Nanobody designs against ribosome-binding factor A

The target was ribosome-binding factor A from an unclassified Candidatus Aminicenantes bacterium: MESGRRPKRVANLIKEALGPILVREFQGGGSGLITVTRVEMTADLQTARVYLSFFGGVPEQEVFELIEQRTGYLRKCIASEVKLKYNPHLIFVRDPAPEYERRLDRLMEHLKDEDK

The starting binder was a 120-residue nanobody: QVQLQESGGGLVQPGGSLRLSCAASGSISSINYMGWYRQTPGNQRELVATIGRSGSAYYADSLKGRFTISRENAENTVYLQMNSLKPEDTAIYYCKYRAFYKDGPSEEYWGQGTQVTVSS

The predicted pose of the binder on its target:
């Protein structure tokens, strides 16, 4: 058994693949920005807990529910784009990441790019 | 396949109002969003507003308070009420329908566009 490095390696592979998948499948005229902030794997590598944060677009609650309704499809996308020994089930969780930092970044962008 | 029929555009004086409609027909998904986008010459198409079947709506920040999106699910029709119109609102307005499926890729459909012109 690896010293916890294999779940971390698989988690990183899933995080790297899922980011572009979510942009492709949900971004497009009003879905806003969806970010995978981290992924946690179970020790048996059969389940991935995926933490999401949201920036703009369709209301966060509805978009999150839509992602949850499409977990089966997203799992298939990962399987087709990343070769894993086990194709894990996905559990999505809203990430209560530092709201201050996200809010500050949005404010700074508005001050620089505001059209009026 | 989904077809979109837009209506309600036209010429209006500054300060006036218009109401756009867009009806979706065909193979209507159980999970969908409808919305409005607009485009001026030389610029990218930009979001105006979008609304889900629950009625939850999102508006571009610059348009908050002047425009109201609503939808009638029984007829799969979305409306955009545009009040206090300004010359900078002059654009082609496009209806967008976005369908989501549990086990397949999402689909999107665009209307042909309807011209809104705000000038004296």
């Amino acid at each position: 058994m690896e010293s916890g490095r294999r779940p971390k390696r698989v988690a990183n592979l899933i995080k790297e693949a899922l980011g572009p998948i979510l942009v492709r499948e949900f971004q497009g005229g009003g879905s806003g920005l969806i970010t995978v902030t981290r992924v946690e794997m179970t020790a048996d590598l059969q389940t991935a807990r995926v933490y999401l944060s949201f920036f703009g677009g369709v209301p966060e609650q509805e978009v999150f529910e839509l992602i949850e309704q499409r977990t089966g499809y997203l799992r298939k996308c990962i399987a087709s784009e990343v070769k894993l020994k086990y194709n894990p089930h996905l559990i999505f969780v809203r990430d209560p990441a530092p709201e201050y930092e996200r809010r500050l970044d949005r404010l700074m962008e508005h001050l620089k790019d505001e059209d009026k | 396949q989904v077809q979109l029929q837009e209506s309600g555009g036209g010429l209006v004086q500054p300060g006036g109002s218009l109401r756009l409609s867009c009806a979706a027909s065909g193979s209507i998904s159980s999970i969908n969003y409808m919305g409005w986008y607009r485009q001026t010459p030389g610029n990218q198409r930009e979001l105006v507003a979008t609304i889900g079947r629950s009625g939850s709506a999102y508006y571009a920040d610059s348009l908050k308070g002047r425009f109201t999106i609503s939808r009638e699910n029984a007829e799969n029709t979305v409306y955009l009420q545009m009040n206090s119109l300004k010359p900078e609102d002059t654009a082609i307005y496009y209806c967008k329908y976005r369908a989501f499926y549990k086990d397949g890729p999402s689909e999107e459909y665009w209307g042909q566009g309807t011209q809104v012109t705000v000038s004296s």

The site took in target residues R24 to G28, mostly helical, a strand end and loop from G56 to P59, and a helical stretch from E62 to K76. Both chains are numbered sequentially, so the nanobody positions follow no antibody scheme. All structures and outcomes here were computed, and none was confirmed by experiment.

Each mutant was made from the best design so far, called the reference, and compared with it. Swapped residues always belong to the binder. The first reference was the starting nanobody, which could not be placed on the target with confidence.

Mutant 1. D103->Q and G104->N, both in CDR3, likely made the nanobody a looser binder than the reference. The pair removed a negative charge and put a side chain on a flexible glycine. Neither design had a dependable placement, so contacts could not explain the result, and the swaps were dropped.

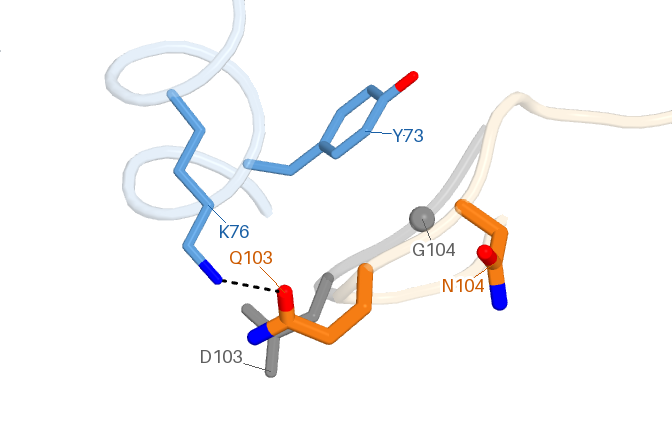
D103->Q and G104->N near target Y73 and K76, with old side chains in gray, new ones in orange and target residues in blue. Here and below, any dashes link polar atoms that lie close in one sampled model; the text counts only contacts that most of the models share.

Mutant 2. The S54->K variant, in CDR2, was predicted to be a far stronger binder than the reference. With serine the complex had been uncertain. Lysine formed a salt bridge with target E65, lay against target E62 and hydrogen-bonded to it through the binder backbone. A long, positively charged side chain suits this pair of glutamates and plausibly anchored the loop. This mutant became the reference.

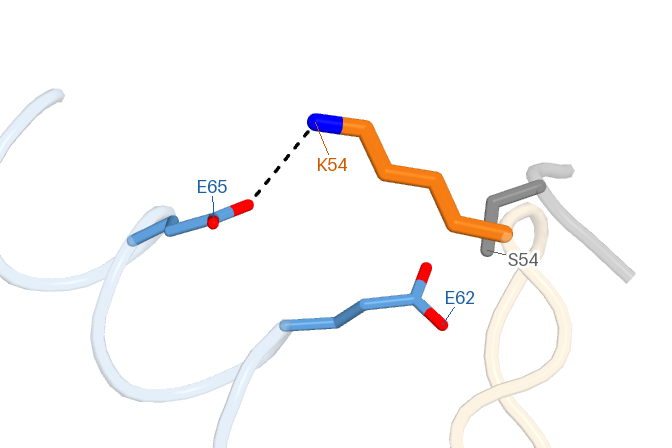
S54->K with target E62 and E65.

Mutant 3. I31->L in CDR1 and K102->R in CDR3 were together an affinity-enhancing change in the prediction. Leucine rested against target L66, as isoleucine had. K102 had only grazed target R70 and Y73, whereas arginine, with its longer reach and extra donors, hydrogen-bonded to target Q69. Binder R98 also settled against target F26 and binder F100 against target R70, while binder Y33 lost a hydrogen bond to the target Q27 backbone. The gain may have come from a better-seated CDR3, but neither swap was tested alone. Both entered the reference.

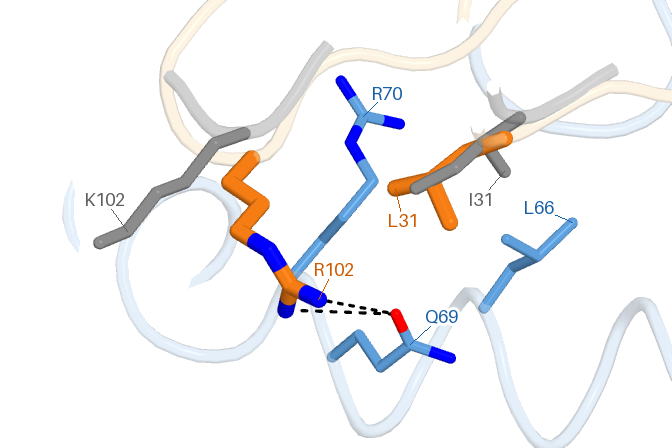
I31->L and K102->R with target L66, Q69 and R70.

Mutant 4. G55->R and S56->G, in CDR2, likely left binding neither tighter nor looser. Both positions kept their backbone hydrogen bonds to target E62, though glycine lost the serine's packing there. Elsewhere, binder Y33 and T50 gained hydrogen bonds to the backbone of target Q27 and G57 respectively, and binder S106 met target E25. The arginine found no salt bridge, which suggested that a positive charge near the acidic patch needs the right position to help. The reference was unchanged.

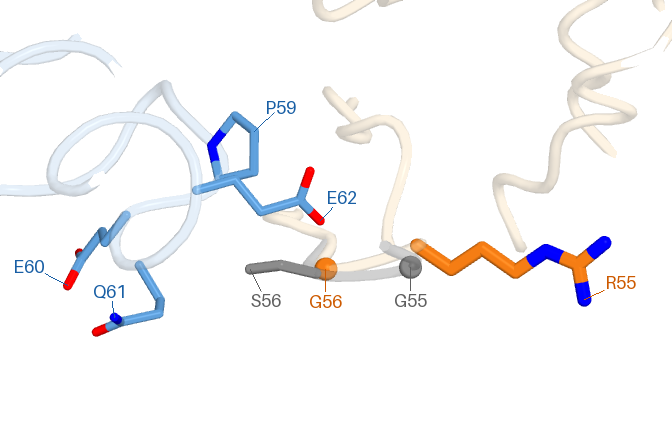
G55->R and S56->G beside target P59 to E62.

Mutant 5. The R98->T variant, in CDR3, was modelled as a weaker binder than the reference. Arginine had hydrogen-bonded to the backbone of target R24 and lain against target F26. Threonine made no lasting contact, and binder K96 also lost its hydrogen bond to the target Q27 backbone. A short, branched side chain was probably unable to span the gap to this stretch. R98 was kept.

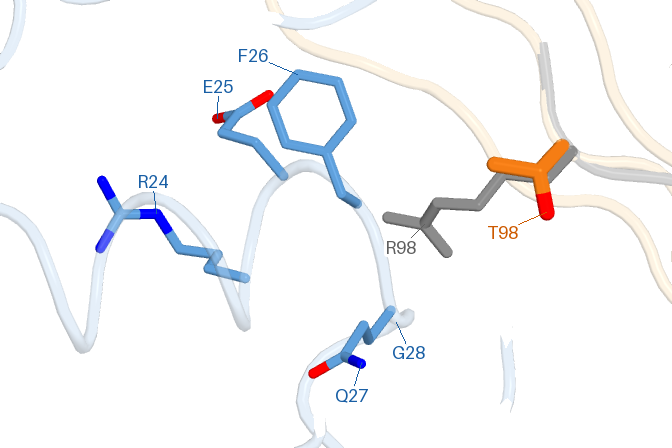
R98->T with target R24 to G28.

Mutant 6. Y33->E, in CDR1, was computed to be a strongly affinity-reducing change. Tyrosine had covered target V58, P59 and V63 and hydrogen-bonded to the target F26 backbone. With glutamate, the binder no longer had a reliable placement. A carboxylate is costly to bury against nonpolar residues, and the nearby target E62 may have repelled it as well. The swap was discarded.

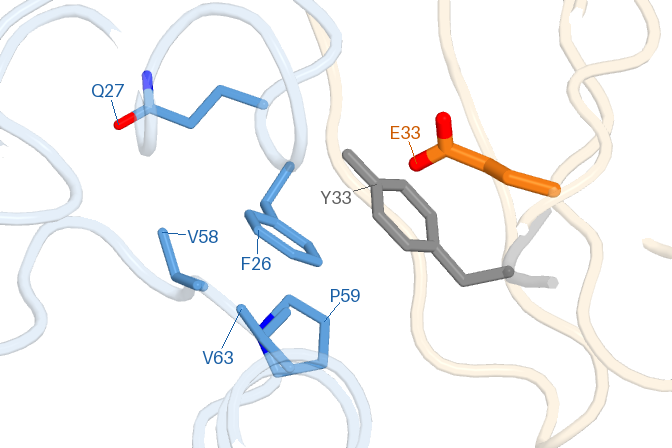
Y33->E with target F26, Q27, V58, P59 and V63.

Mutant 7. I51->F and G52->K, in CDR2, likely made the binder far looser than the reference. I51 had brushed target P59, and G52 had brushed target P59 and E62. After the swaps the modelled complex became uncertain. Added bulk may have crowded a loop that ran close to the target, though the two effects could not be separated. Neither swap was kept.

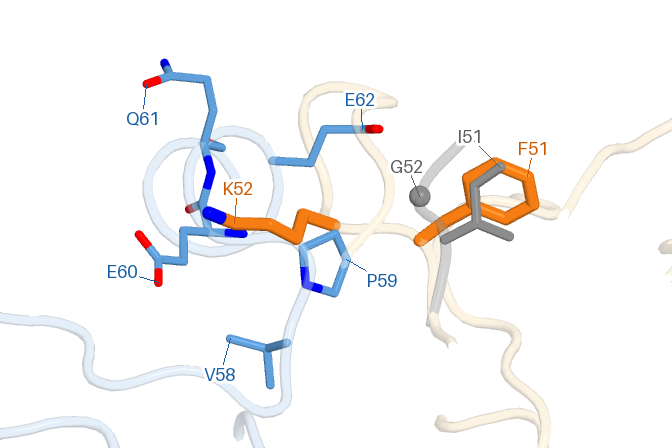
I51->F and G52->K laid onto the earlier design's pose, with target V58 to E62.

Mutant 8. The variant with I51->R and Y58->G, both in CDR2, was predicted to be a much weaker binder than the reference. Arginine lost even isoleucine's light contact with target P59. Y58 had lain over target G56 and G57, whereas glycine only skimmed target G57 and P59. Binder Y33 also came off target P59, and binder G55 and S56 lost their backbone hydrogen bonds to target E62. Removing a ring from the exposed target backbone could have caused this, as could putting a charge at 51, which usually faces into a nanobody's core. The reference stood.

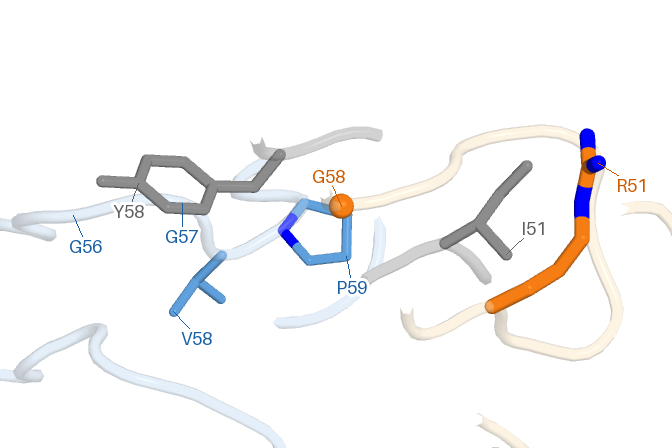
I51->R and Y58->G with target G56 to P59.

Mutant 9. Y33->L, in CDR1, was a predicted affinity-enhancing change. Leucine gave up tyrosine's hydrogen bond to the target F26 backbone and its contacts with target V58 and V63, but kept target P59 and reached target L66. Binder Y58 also gained contact with target P59, and binder S106 with target E25. Taken with the glutamate result, this suggested that the position needed nonpolar packing more than a hydrogen bond, and that a smaller side chain let its neighbours close in. This mutant became the reference.

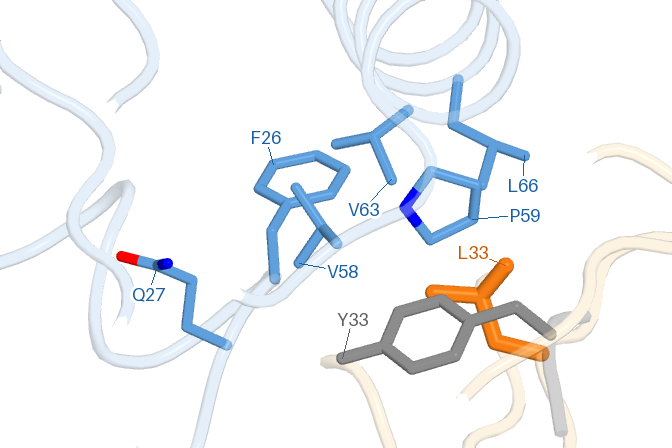
Y33->L with target F26, Q27, V58, P59, V63 and L66.

Mutant 10. A57->T, in CDR2, likely made the binder neither tighter nor looser. Both residues made only glancing contact with target P59, so the added hydroxyl and methyl apparently found nothing to engage. A57 stayed.

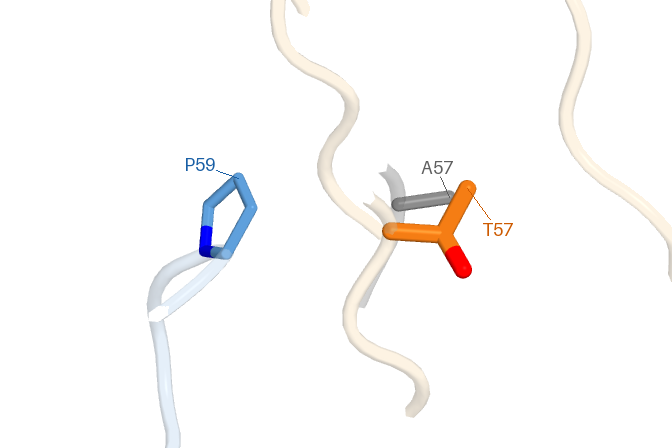
A57->T with target P59.

Mutant 11. The T50->Y variant, in CDR2, was about level with the reference in predicted binding. Threonine had lightly touched target G57, V58 and P59, while tyrosine sat firmly against P59. Binder L33 and Y58 already covered that proline, which may be why another ring added little. The swap was not carried forward.

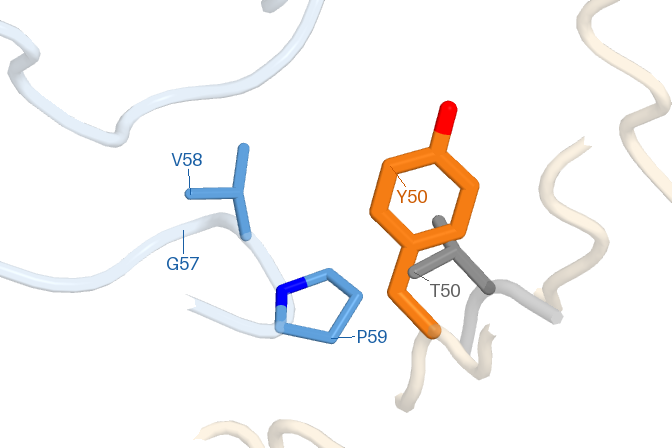
T50->Y with target G57, V58 and P59.

Mutant 12. Y101->F, in CDR3, was affinity-neutral in the model. Both residues hydrogen-bonded to target R70 through their own backbone, so the tyrosine hydroxyl appeared dispensable. The reference kept Y101.

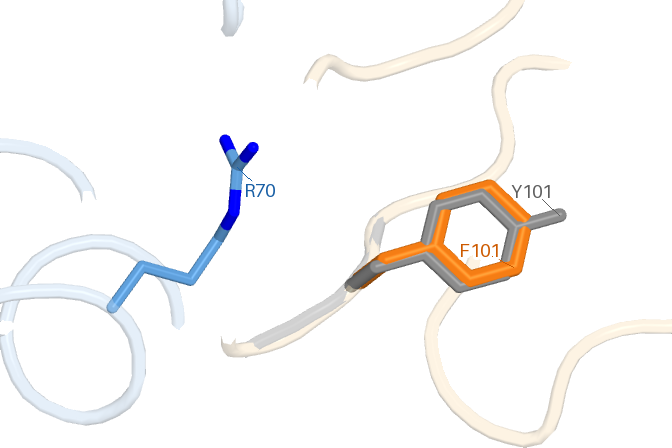
Y101->F with target R70.

Mutant 13. G52->Y, in CDR2, likely loosened binding relative to the reference. Where glycine had just reached target P59 and E62, tyrosine pressed against both and against target V63. Binder L31, S56 and D103 gained contacts with target Q69, P59 and K76 respectively. However, binder L33 left target L66, binder L47 left target G57, and binder R53 lost its backbone hydrogen bond to target E62. The ring seemed to shift the binder off better contacts, consistent with the crowding suspected in mutant 7. G52 was retained.

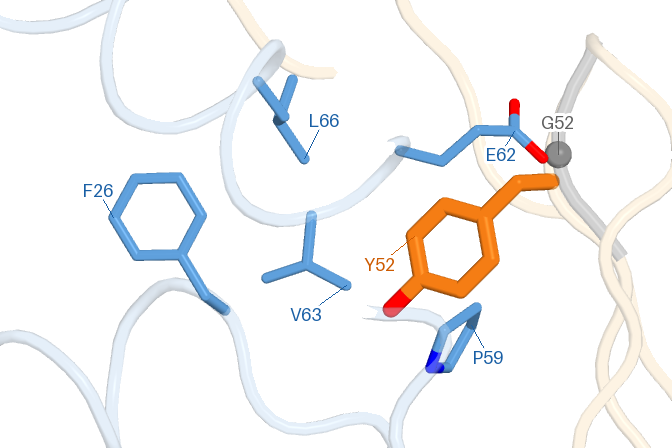
G52->Y with target F26, P59, E62, V63 and L66.

Mutant 14. The G104->A variant, in CDR3, was predicted to bind about as well as the reference. The backbone hydrogen bond from this position to target R70 survived, so the loop apparently had room for a methyl group but no use for it. The reference did not change.

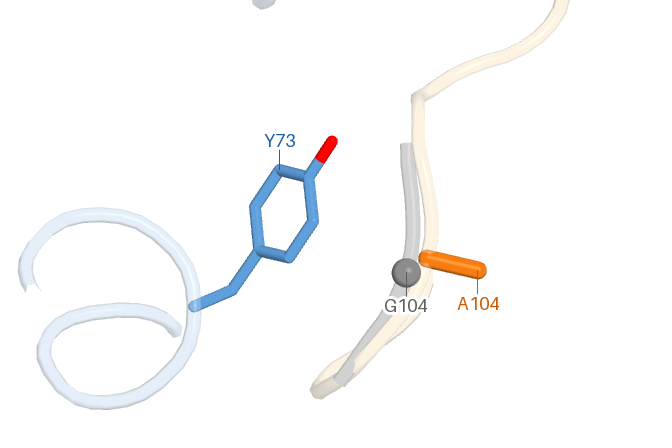
G104->A near target Y73.

Mutant 15. R53->N in CDR2 and P105->T in CDR3 together sharply reduced the computed affinity. R53 had made a backbone hydrogen bond to target E62, and P105 had rested against target Y73. The mutant could not be placed with confidence. It had lost both a positive charge near the acidic patch and a proline that could stiffen CDR3, and either loss might have been responsible. Both swaps were dropped.

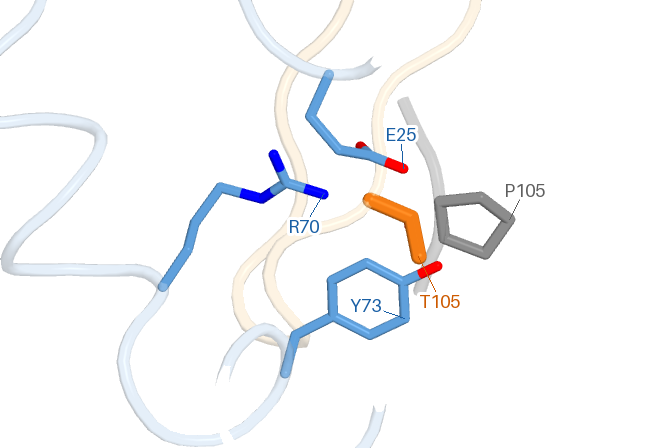
P105->T laid onto the earlier design's pose, with target E25, R70 and Y73.

Mutant 16. R98->Q, in CDR3, likely left binding about where it was. In this reference, arginine hydrogen-bonded to the backbone of target R24 and E25, while glutamine stayed in loose contact with target E25 to G28. Those hydrogen bonds therefore seemed not to be essential. Glutamine's greater reach may explain why it fared better than threonine, although the two were tested in different references. R98 remained.

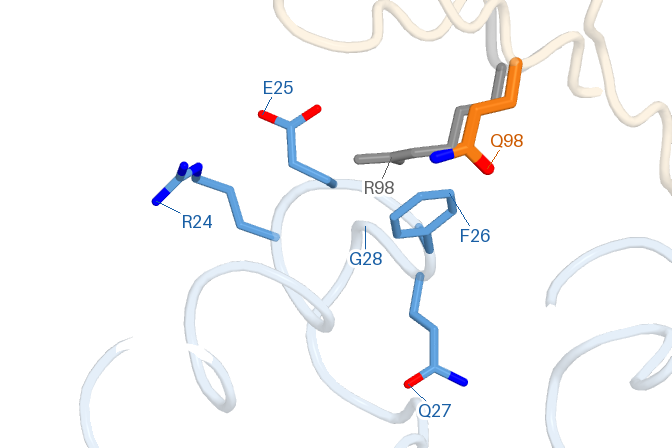
R98->Q with target R24 to G28.

The best design was mutant 9, which carried I31->L, Y33->L, S54->K and K102->R. It had a confidently modelled interface and was predicted to bind far better than the starting nanobody.

Its sequence was: QVQLQESGGGLVQPGGSLRLSCAASGSISSLNLMGWYRQTPGNQRELVATIGRKGSAYYADSLKGRFTISRENAENTVYLQMNSLKPEDTAIYYCKYRAFYRDGPSEEYWGQGTQVTVSS

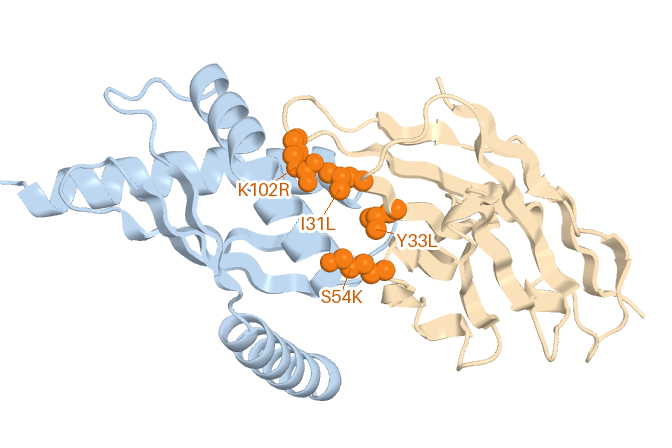
The whole final complex, with the target in pale blue, the binder in pale orange and the side chains that differ from the start as orange spheres.

Against this target, the predictions favor a binder that pairs a charged anchor with close nonpolar packing. The best-supported anchor is lysine at binder 54, reaching target E65, with the backbone of binder 53, 54 and 56 hydrogen-bonding to target E62. Beside it, target P59 and L66 suit a compact hydrophobic residue at binder 33, where leucine outdid tyrosine and glutamate fared far worse. Binder L31 adds to the cover on target L66, while binder Y58 and framework L47 lie over the target loop around G57.

In CDR3, the predictions favor a long polar side chain at 98, facing target R24 to G28. The modelled interface also has binder F100 against target F26, L66 and R70, binder R102 bonded to target Q69, binder P105 against target Y73 and binder S106 bonded to target E25, though none of these was tested singly. Binder 101 and 104 hold target R70 through their backbone and tolerate conservative swaps.

The predictions argue against a negative charge at binder 33, bulk at 52 and a short, branched residue at 98. I51, R53, Y58 and P105 are safest left alone, with the caveat that each was changed only as part of a pair. Larger side chains at 50 and 57 brought no predicted gain, and at 52 added contact came at the expense of contacts already in place.